# Reshaping a nanobody against an SgcJ/EcaC family oxidoreductase

The target is an SgcJ/EcaC family oxidoreductase from Actinomycetes.

Target sequence: MTALHASTPESVLSLLGTALAEGRPDDAASLYEPDAVFFYAPGTAPKTGRDEIRSALADLVAIHPTMHNDVLRTVVVGDIATVVNAWRIDGTRPDGRPIAMSAVSTDVLRRRADDSWAILIDDPWGVSR

Starting nanobody, numbered sequentially along the chain: EVQLVESGGGLVQPGGSLTLSCAASGSDIHPMSMAWYRQAPGKKRELVAGITFRYSTKYMDSVKGRFTISRDNAKNSVYLQMNSLRAEDTAVYYCAARFLGDSLREGDMDYWGQGTLVTVSS

Co-folded model of the target and the binder:
Amino acid sequence: MTALHASTPESVLSLLGTALAEGRPDDAASLYEPDAVFFYAPGTAPKTGRDEIRSALADLVAIHPTMHNDVLRTVVVGDIATVVNAWRIDGTRPDGRPIAMSAVSTDVLRRRADDSWAILIDDPWGVSR
Amino acid sequence: EVQLVESGGGLVQPGGSLTLSCAASGSDIHPMSMAWYRQAPGKKRELVAGITFRYSTKYMDSVKGRFTISRDNAKNSVYLQMNSLRAEDTAVYYCAARFLGDSLREGDMDYWGQGTLVTVSS
Repeated sequence: MTALHASTPESVLSLLGTALAEGRPDDAASLYEPDAVFFYAPGTAPKTGRDEIRSALADLVAIHPTMHNDVLRTVVVGDIATVVNAWRIDGTRPDGRPIAMSAVSTDVLRRRADDSWAILIDDPWGVSR
Repeated sequence: EVQLVESGGGLVQPGGSLTLSCAASGSDIHPMSMAWYRQAPGKKRELVAGITFRYSTKYMDSVKGRFTISRDNAKNSVYLQMNSLRAEDTAVYYCAARFLGDSLREGDMDYWGQGTLVTVSS
């Protein structure tokens, strides 16, 4: 299996969406830094580290999600980037009923030694609506 | 901020019925698994009934056939219909919620209400 390589900060979000849609939570988790934090549930303490983050991503995979991204702003300074992204996830419960969520995220990404980008801070609820 | 507010508690005679309501604000509940817990004096808090965001339900053995959990995502609310009430059902009842995921374990709940007292007494 070829490791995911996000060549731009924005492409991390595209690769993440693809991994989730294809039911690949380990690939999705690989887009996060070992020291990353993920504010998965609104208003709660973040998930920390790859094991907790992978578990949250597996729960998300279970709704068969389709992620839609509208990147509003990207700022890059050296090996650090911020991305503001208006996201929407459409999914399906086991009973066939739809489930949809949306918000505006604030993400911090870090460039790795191989020049790929990865998520350091994932805050899907970071901009109040 | 996500808030859960319980209502509908009170004093009721054995054999009676009550409906508890849990109104949520600050987020839609449709992506959440919801549960009712209860705590009697001197006892640990215990799961009474749960309904996952996938509509799977679970009940503690002593309430099966007497209690029914339901959710109304349009009203952002969860209900517990309690029939054939017994003295042992006396407790503070808490609404709890978990964002995405089917676990109803106490430690996996993301949000808790403040509780509503149910007293079953002659």

Every structure and every change in binding described here is a computational prediction that has not been checked by experiment.

## F99I+Y111W

Q: How does F99I+Y111W, in the binder's CDR3, compare with the starting design, our first reference?

A: It probably underperforms the reference. One mutation trades an aromatic ring for a branched chain, and the other enlarges a ring system. Neither design has a reliable position on the target, so contacts cannot explain the drop.

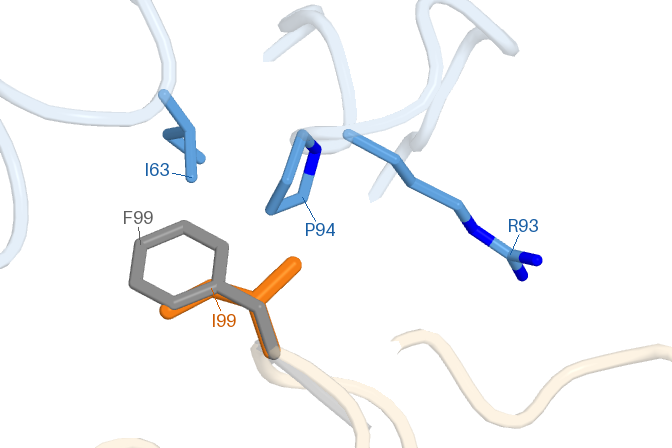
F99I near target I63, R93 and P94, with the old binder overlaid on the new pose (old side chain gray, new one orange, target residues blue). Dashes in these pictures mark polar contacts in a single prediction; the description keeps to bonds found in a majority of the models.

## F99N

Q: Does F99N make the binder bind the target better?

A: No, it is predicted to bind worse. Asparagine is smaller and much more polar than phenylalanine. The binding geometry is uncertain, but this result and the previous one hint that the ring is useful.

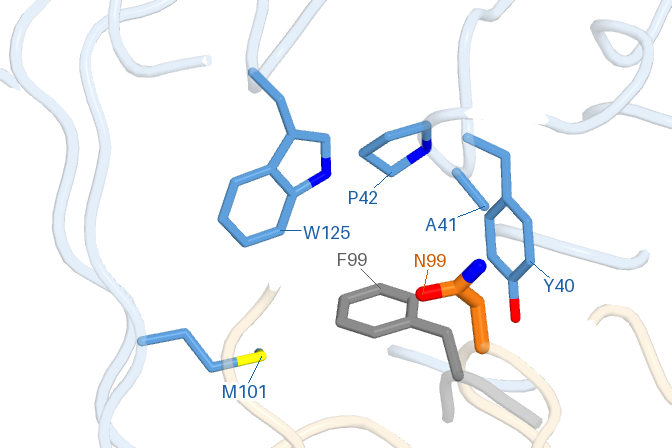
F99N beside target Y40, A41, P42, M101 and W125.

## G101D

Q: Does G101D, in CDR3, cost us anything in binding?

A: Yes, predicted binding falls. Aspartate adds a charge and restricts a backbone that glycine leaves flexible. Either could matter, and there is no dependable structure to decide between them.

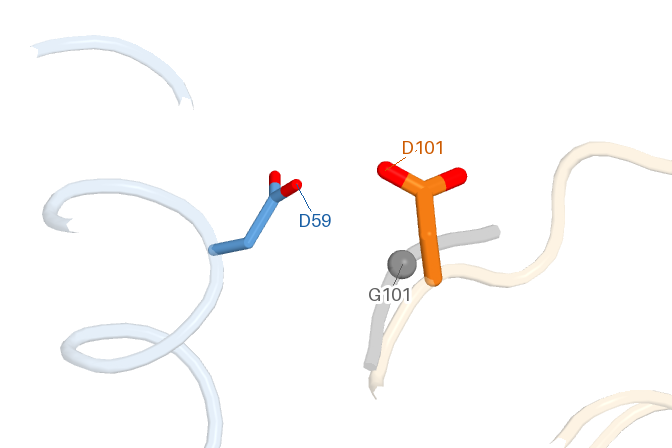
G101D beside target D59.

## F99L+L100W

Q: How does F99L+L100W fare against the reference?

A: It probably does worse. The pair effectively moves the aromatic side chain one step along CDR3 and enlarges it. The docking remains unresolved, and neither mutation can be blamed individually.

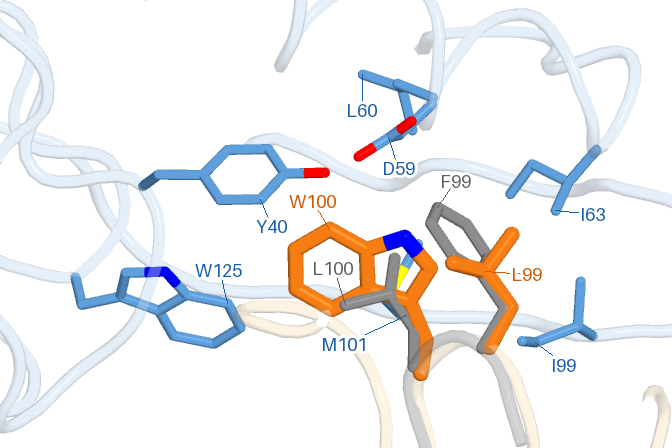
F99L+L100W near target Y40, I63, M101 and W125, with the old binder overlaid on the new pose.

## H30Y

Q: Does H30Y, in CDR1, improve binding?

A: No, predicted binding stays about the same. Exchanging one polar ring for another leaves the binder's placement unsettled, and the starting design remains the reference.

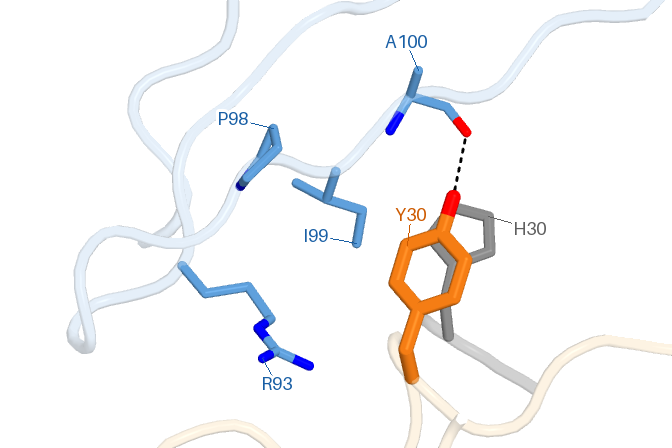
H30Y beside target R93, P98, I99 and A100.

## H30D

Q: Does H30D cost us any binding?

A: No, it is predicted to gain binding, and it becomes the reference. The binder now takes a well-defined position, with D30 forming a salt bridge and a backbone hydrogen bond to target R93. A negative charge facing this arginine plausibly anchors CDR1 in a way that histidine and tyrosine do not.

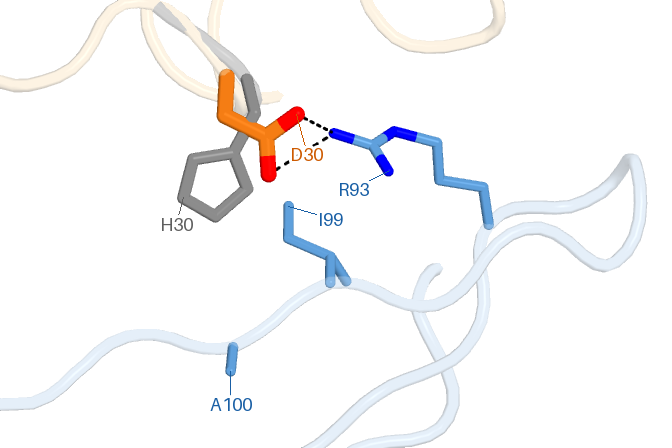
H30D beside target R93, I99 and A100.

## L100Y+Y111V

Q: How does L100Y+Y111V, in CDR3, compare with the new reference?

A: It probably underperforms by a wide margin. In the reference, binder L100 rests against target Y40, while binder Y111 touches target P42 and T44 and hydrogen-bonds to the P42 backbone. The mutant cannot be placed reliably. Valine's side chain cannot make that bond, and tyrosine may crowd position 100, but the two effects are not separated.

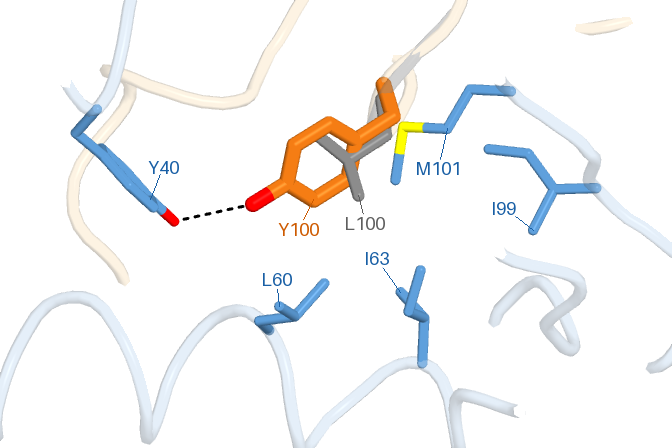
L100Y near target Y40, L60, I63, I99 and M101, with the old binder overlaid on the new pose.

## F53R

Q: Does F53R, in CDR2, make the binder bind better?

A: No, it is expected to bind worse. Binder F53 lies against target I63 and R93, and its backbone hydrogen-bonds to R93. With arginine, the docking becomes uncertain, perhaps because a positive charge replaces a nonpolar ring beside a target arginine.

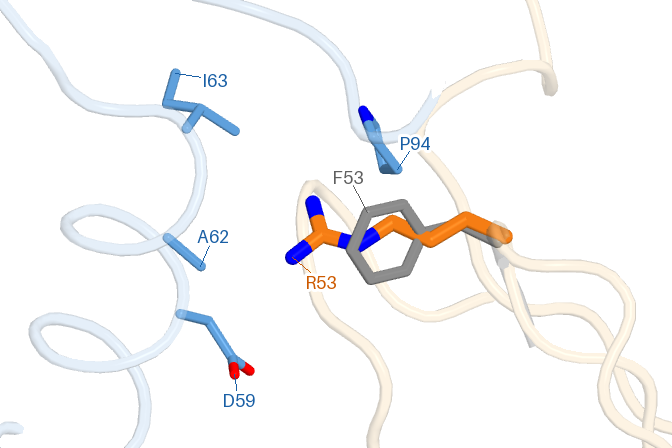
F53R near target D59, A62, I63 and P94, with the old binder overlaid on the new pose.

## D30A

Q: Does D30A cost us anything?

A: Yes, the model loses binding, along with its well-defined placement. Alanine could still make a backbone hydrogen bond, but it cannot form the salt bridge with target R93. This supports the idea that charge is what counts at binder position 30.

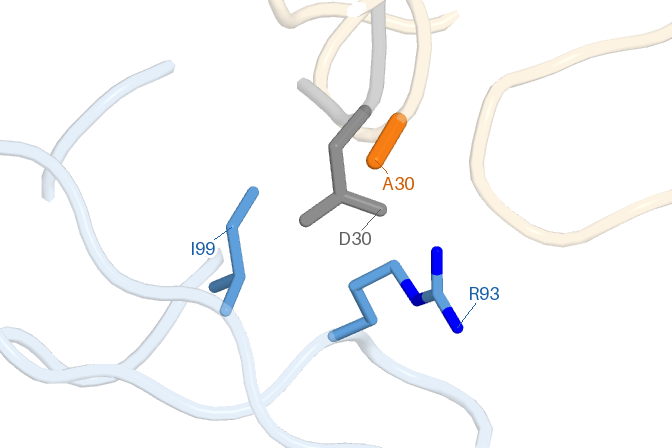
D30A beside target R93 and I99.

## F53E

Q: How does F53E measure up to the reference?

A: It probably falls far short, and its position on the target is unclear. Glutamate could in principle pair with target R93, but it gives up the ring that covers both R93 and I63. Since either charge does worse at binder position 53, nonpolar contact seems to be the requirement.

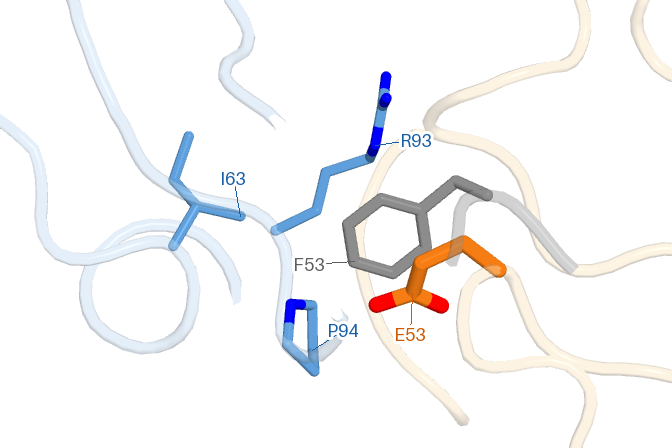
F53E beside target I63, R93 and P94.

## L100M

Q: Does L100M, in CDR3, strengthen binding?

A: No, computed binding is about level, so the reference keeps leucine. Methionine retains the contact with target Y40, adds a backbone hydrogen bond to it, and reaches target I63 and M101. However, binder R98 now sits close to target K47, and repulsion between these positive charges may offset the added contacts.

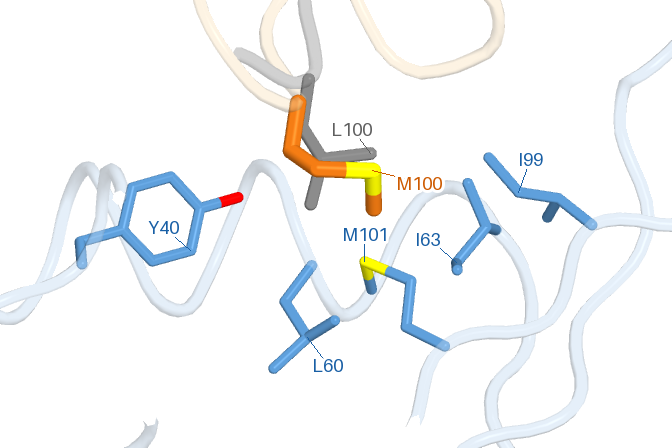
L100M beside target Y40, L60, I63, I99 and M101.

## Y55E+Y111H

Q: Does Y55E+Y111H, spanning CDR2 and CDR3, cost us binding?

A: Yes, predicted binding weakens. In the reference, binder Y55 leans on target R97, and binder Y111 engages target P42 and T44. The mutant has no trustworthy docked structure. Glutamate lacks tyrosine's flat face, and histidine may be too short to hydrogen-bond to the P42 backbone, so either could be responsible.

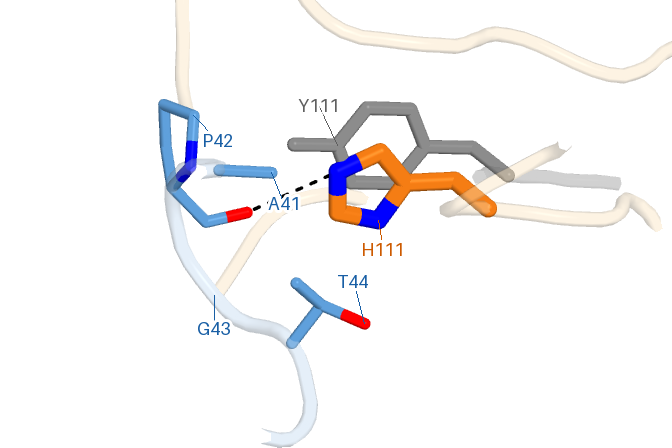
Y111H beside target A41, P42, G43 and T44.

## P31F+R98K

Q: How does P31F+R98K, spanning CDR1 and CDR3, compare with the reference?

A: It probably outperforms the reference, and both mutations are carried forward with H30D. Binder P31 touches only target M101, whereas the larger F31 also covers target I99. Binder K98 preserves the salt bridge that arginine makes with target D59.

The surrounding contacts shift too. Binder F53 gains contact with target P94 but loses its backbone hydrogen bond to target R93, and binder F99 leaves target M101. Binder L100 gains a backbone hydrogen bond to target Y40, and binder D110 a salt bridge with target K47. Fuller hydrophobic coverage may contribute, but neither mutation is tested alone.

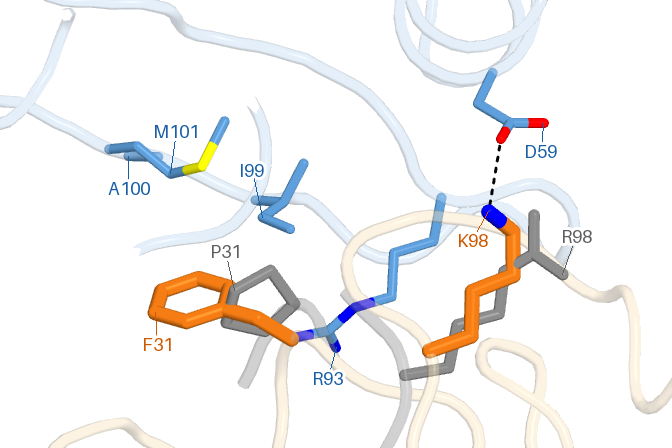
P31F+R98K beside target D59, R93, I99, A100 and M101.

## R54A

Q: Does R54A, in CDR2, make the binder bind better?

A: Yes, predicted binding rises sharply, and this mutant becomes the reference. Arginine touches target P94, while alanine fits against both P94 and D95. Next door, binder F53 trades its packing against target R93 for backbone hydrogen bonds to target R93 and R97. Removing a long, positive side chain near these arginines probably lets CDR2 settle more snugly.

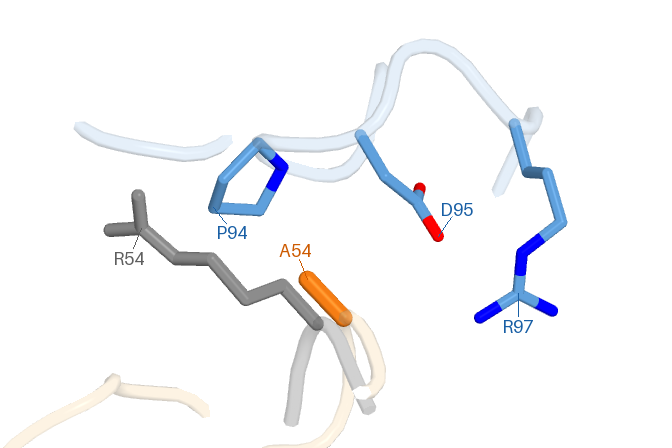
R54A beside target P94, D95 and R97.

## A54D

Q: Does A54D cost us anything in binding?

A: Yes, binding is expected to drop. Aspartate still touches target P94 and D95, but that puts a negative charge next to another. Binder F53 also shifts, regaining its packing against target R93 and losing target I99. With alanine ahead of both arginine and aspartate, this spot appears to suit a small, neutral residue.

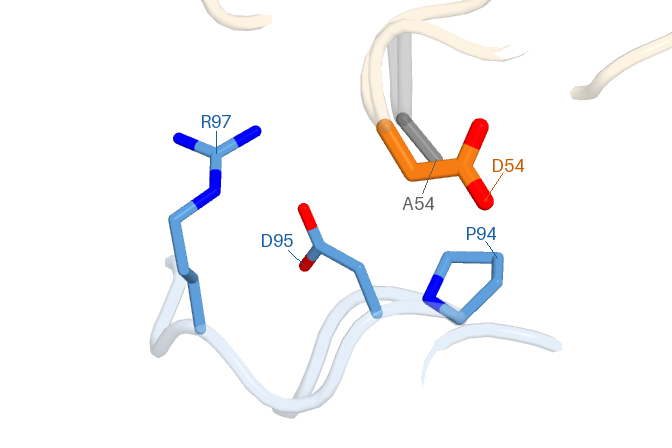
A54D beside target P94, D95 and R97.

## F99T

Q: How does F99T, in CDR3, fare against the reference?

A: It probably does far worse. The ring of binder F99 spans target Y40, A41, P42 and W125, whereas threonine reaches only Y40. Backbone hydrogen bonds from binder L100 to target Y40 and from binder D110 to target T44 also disappear. The ring therefore seems both to cover a hydrophobic surface and to hold CDR3 in place.

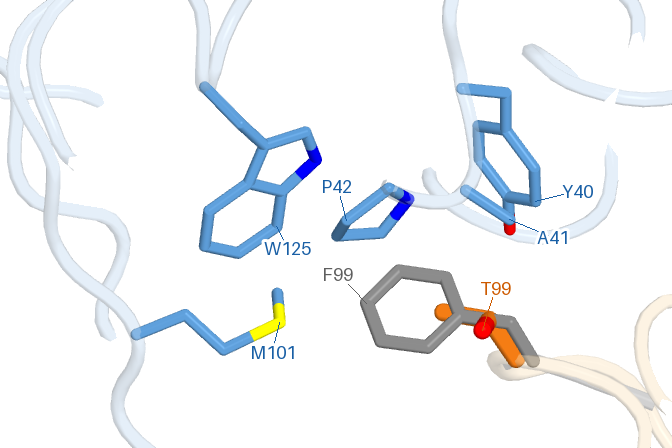
F99T beside target Y40, A41, P42, M101 and W125.

## Y111F

Q: Does Y111F, in CDR3, improve binding?

A: No, it is predicted to bind worse. Phenylalanine keeps the contact with target T44 and adds one with target A41, but the hydrogen bond to the backbone of target P42 is gone. Because the mutation removes only a hydroxyl group, that missing bond is the likely cause.

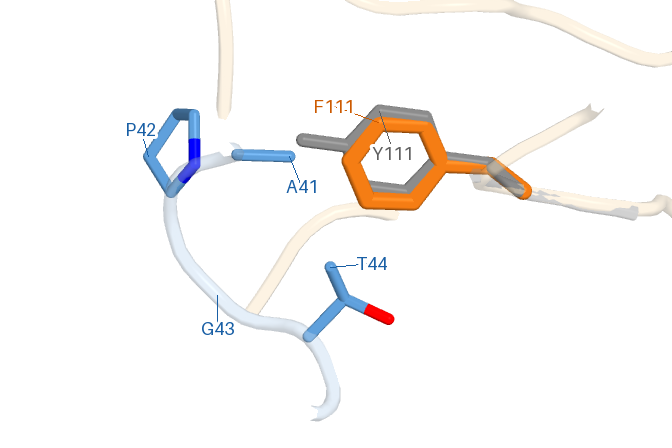
Y111F beside target A41, P42, G43 and T44.

## H30D+P31F+R54A+R98K

The best design overall carries H30D+P31F+R54A+R98K. It is predicted to bind far better than the start, and its interface is modelled with confidence.

Final sequence: EVQLVESGGGLVQPGGSLTLSCAASGSDIDFMSMAWYRQAPGKKRELVAGITFAYSTKYMDSVKGRFTISRDNAKNSVYLQMNSLRAEDTAVYYCAAKFLGDSLREGDMDYWGQGTLVTVSS

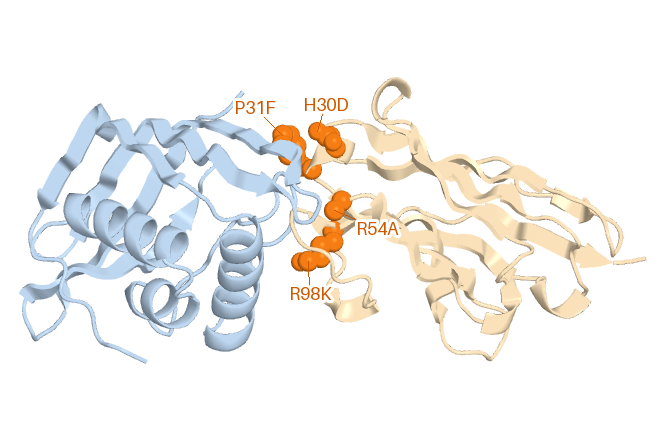
The whole final complex, with the target pale blue, the binder pale orange and the side chains that differ from the start as orange spheres.

## What this target wants from a binder

In CDR1, the predictions favor an acidic residue at position 30 to pair with target R93. Phenylalanine at 31 covers target I99 and M101, although its benefit is seen only together with R98K.

In CDR2, they favor a nonpolar ring at 53 against target I63, P94 and I99, followed by a small, neutral residue at 54 beside target P94 and D95. The binder's tyrosine at 55 rests on target R97.

In CDR3, they favor phenylalanine at 99 against target Y40, A41, P42 and W125, leucine or methionine at 100, and tyrosine at 111 to hydrogen-bond with the backbone of target P42. Binder K98 and D110 supply opposite charges for target D59 and K47, respectively.

The predictions argue against a charge of either sign at binder positions 53 and 54, and against giving up the acid at 30, the ring at 99 or the hydroxyl at 111. Large aromatic residues at 100 also look risky, though they appear only alongside other mutations.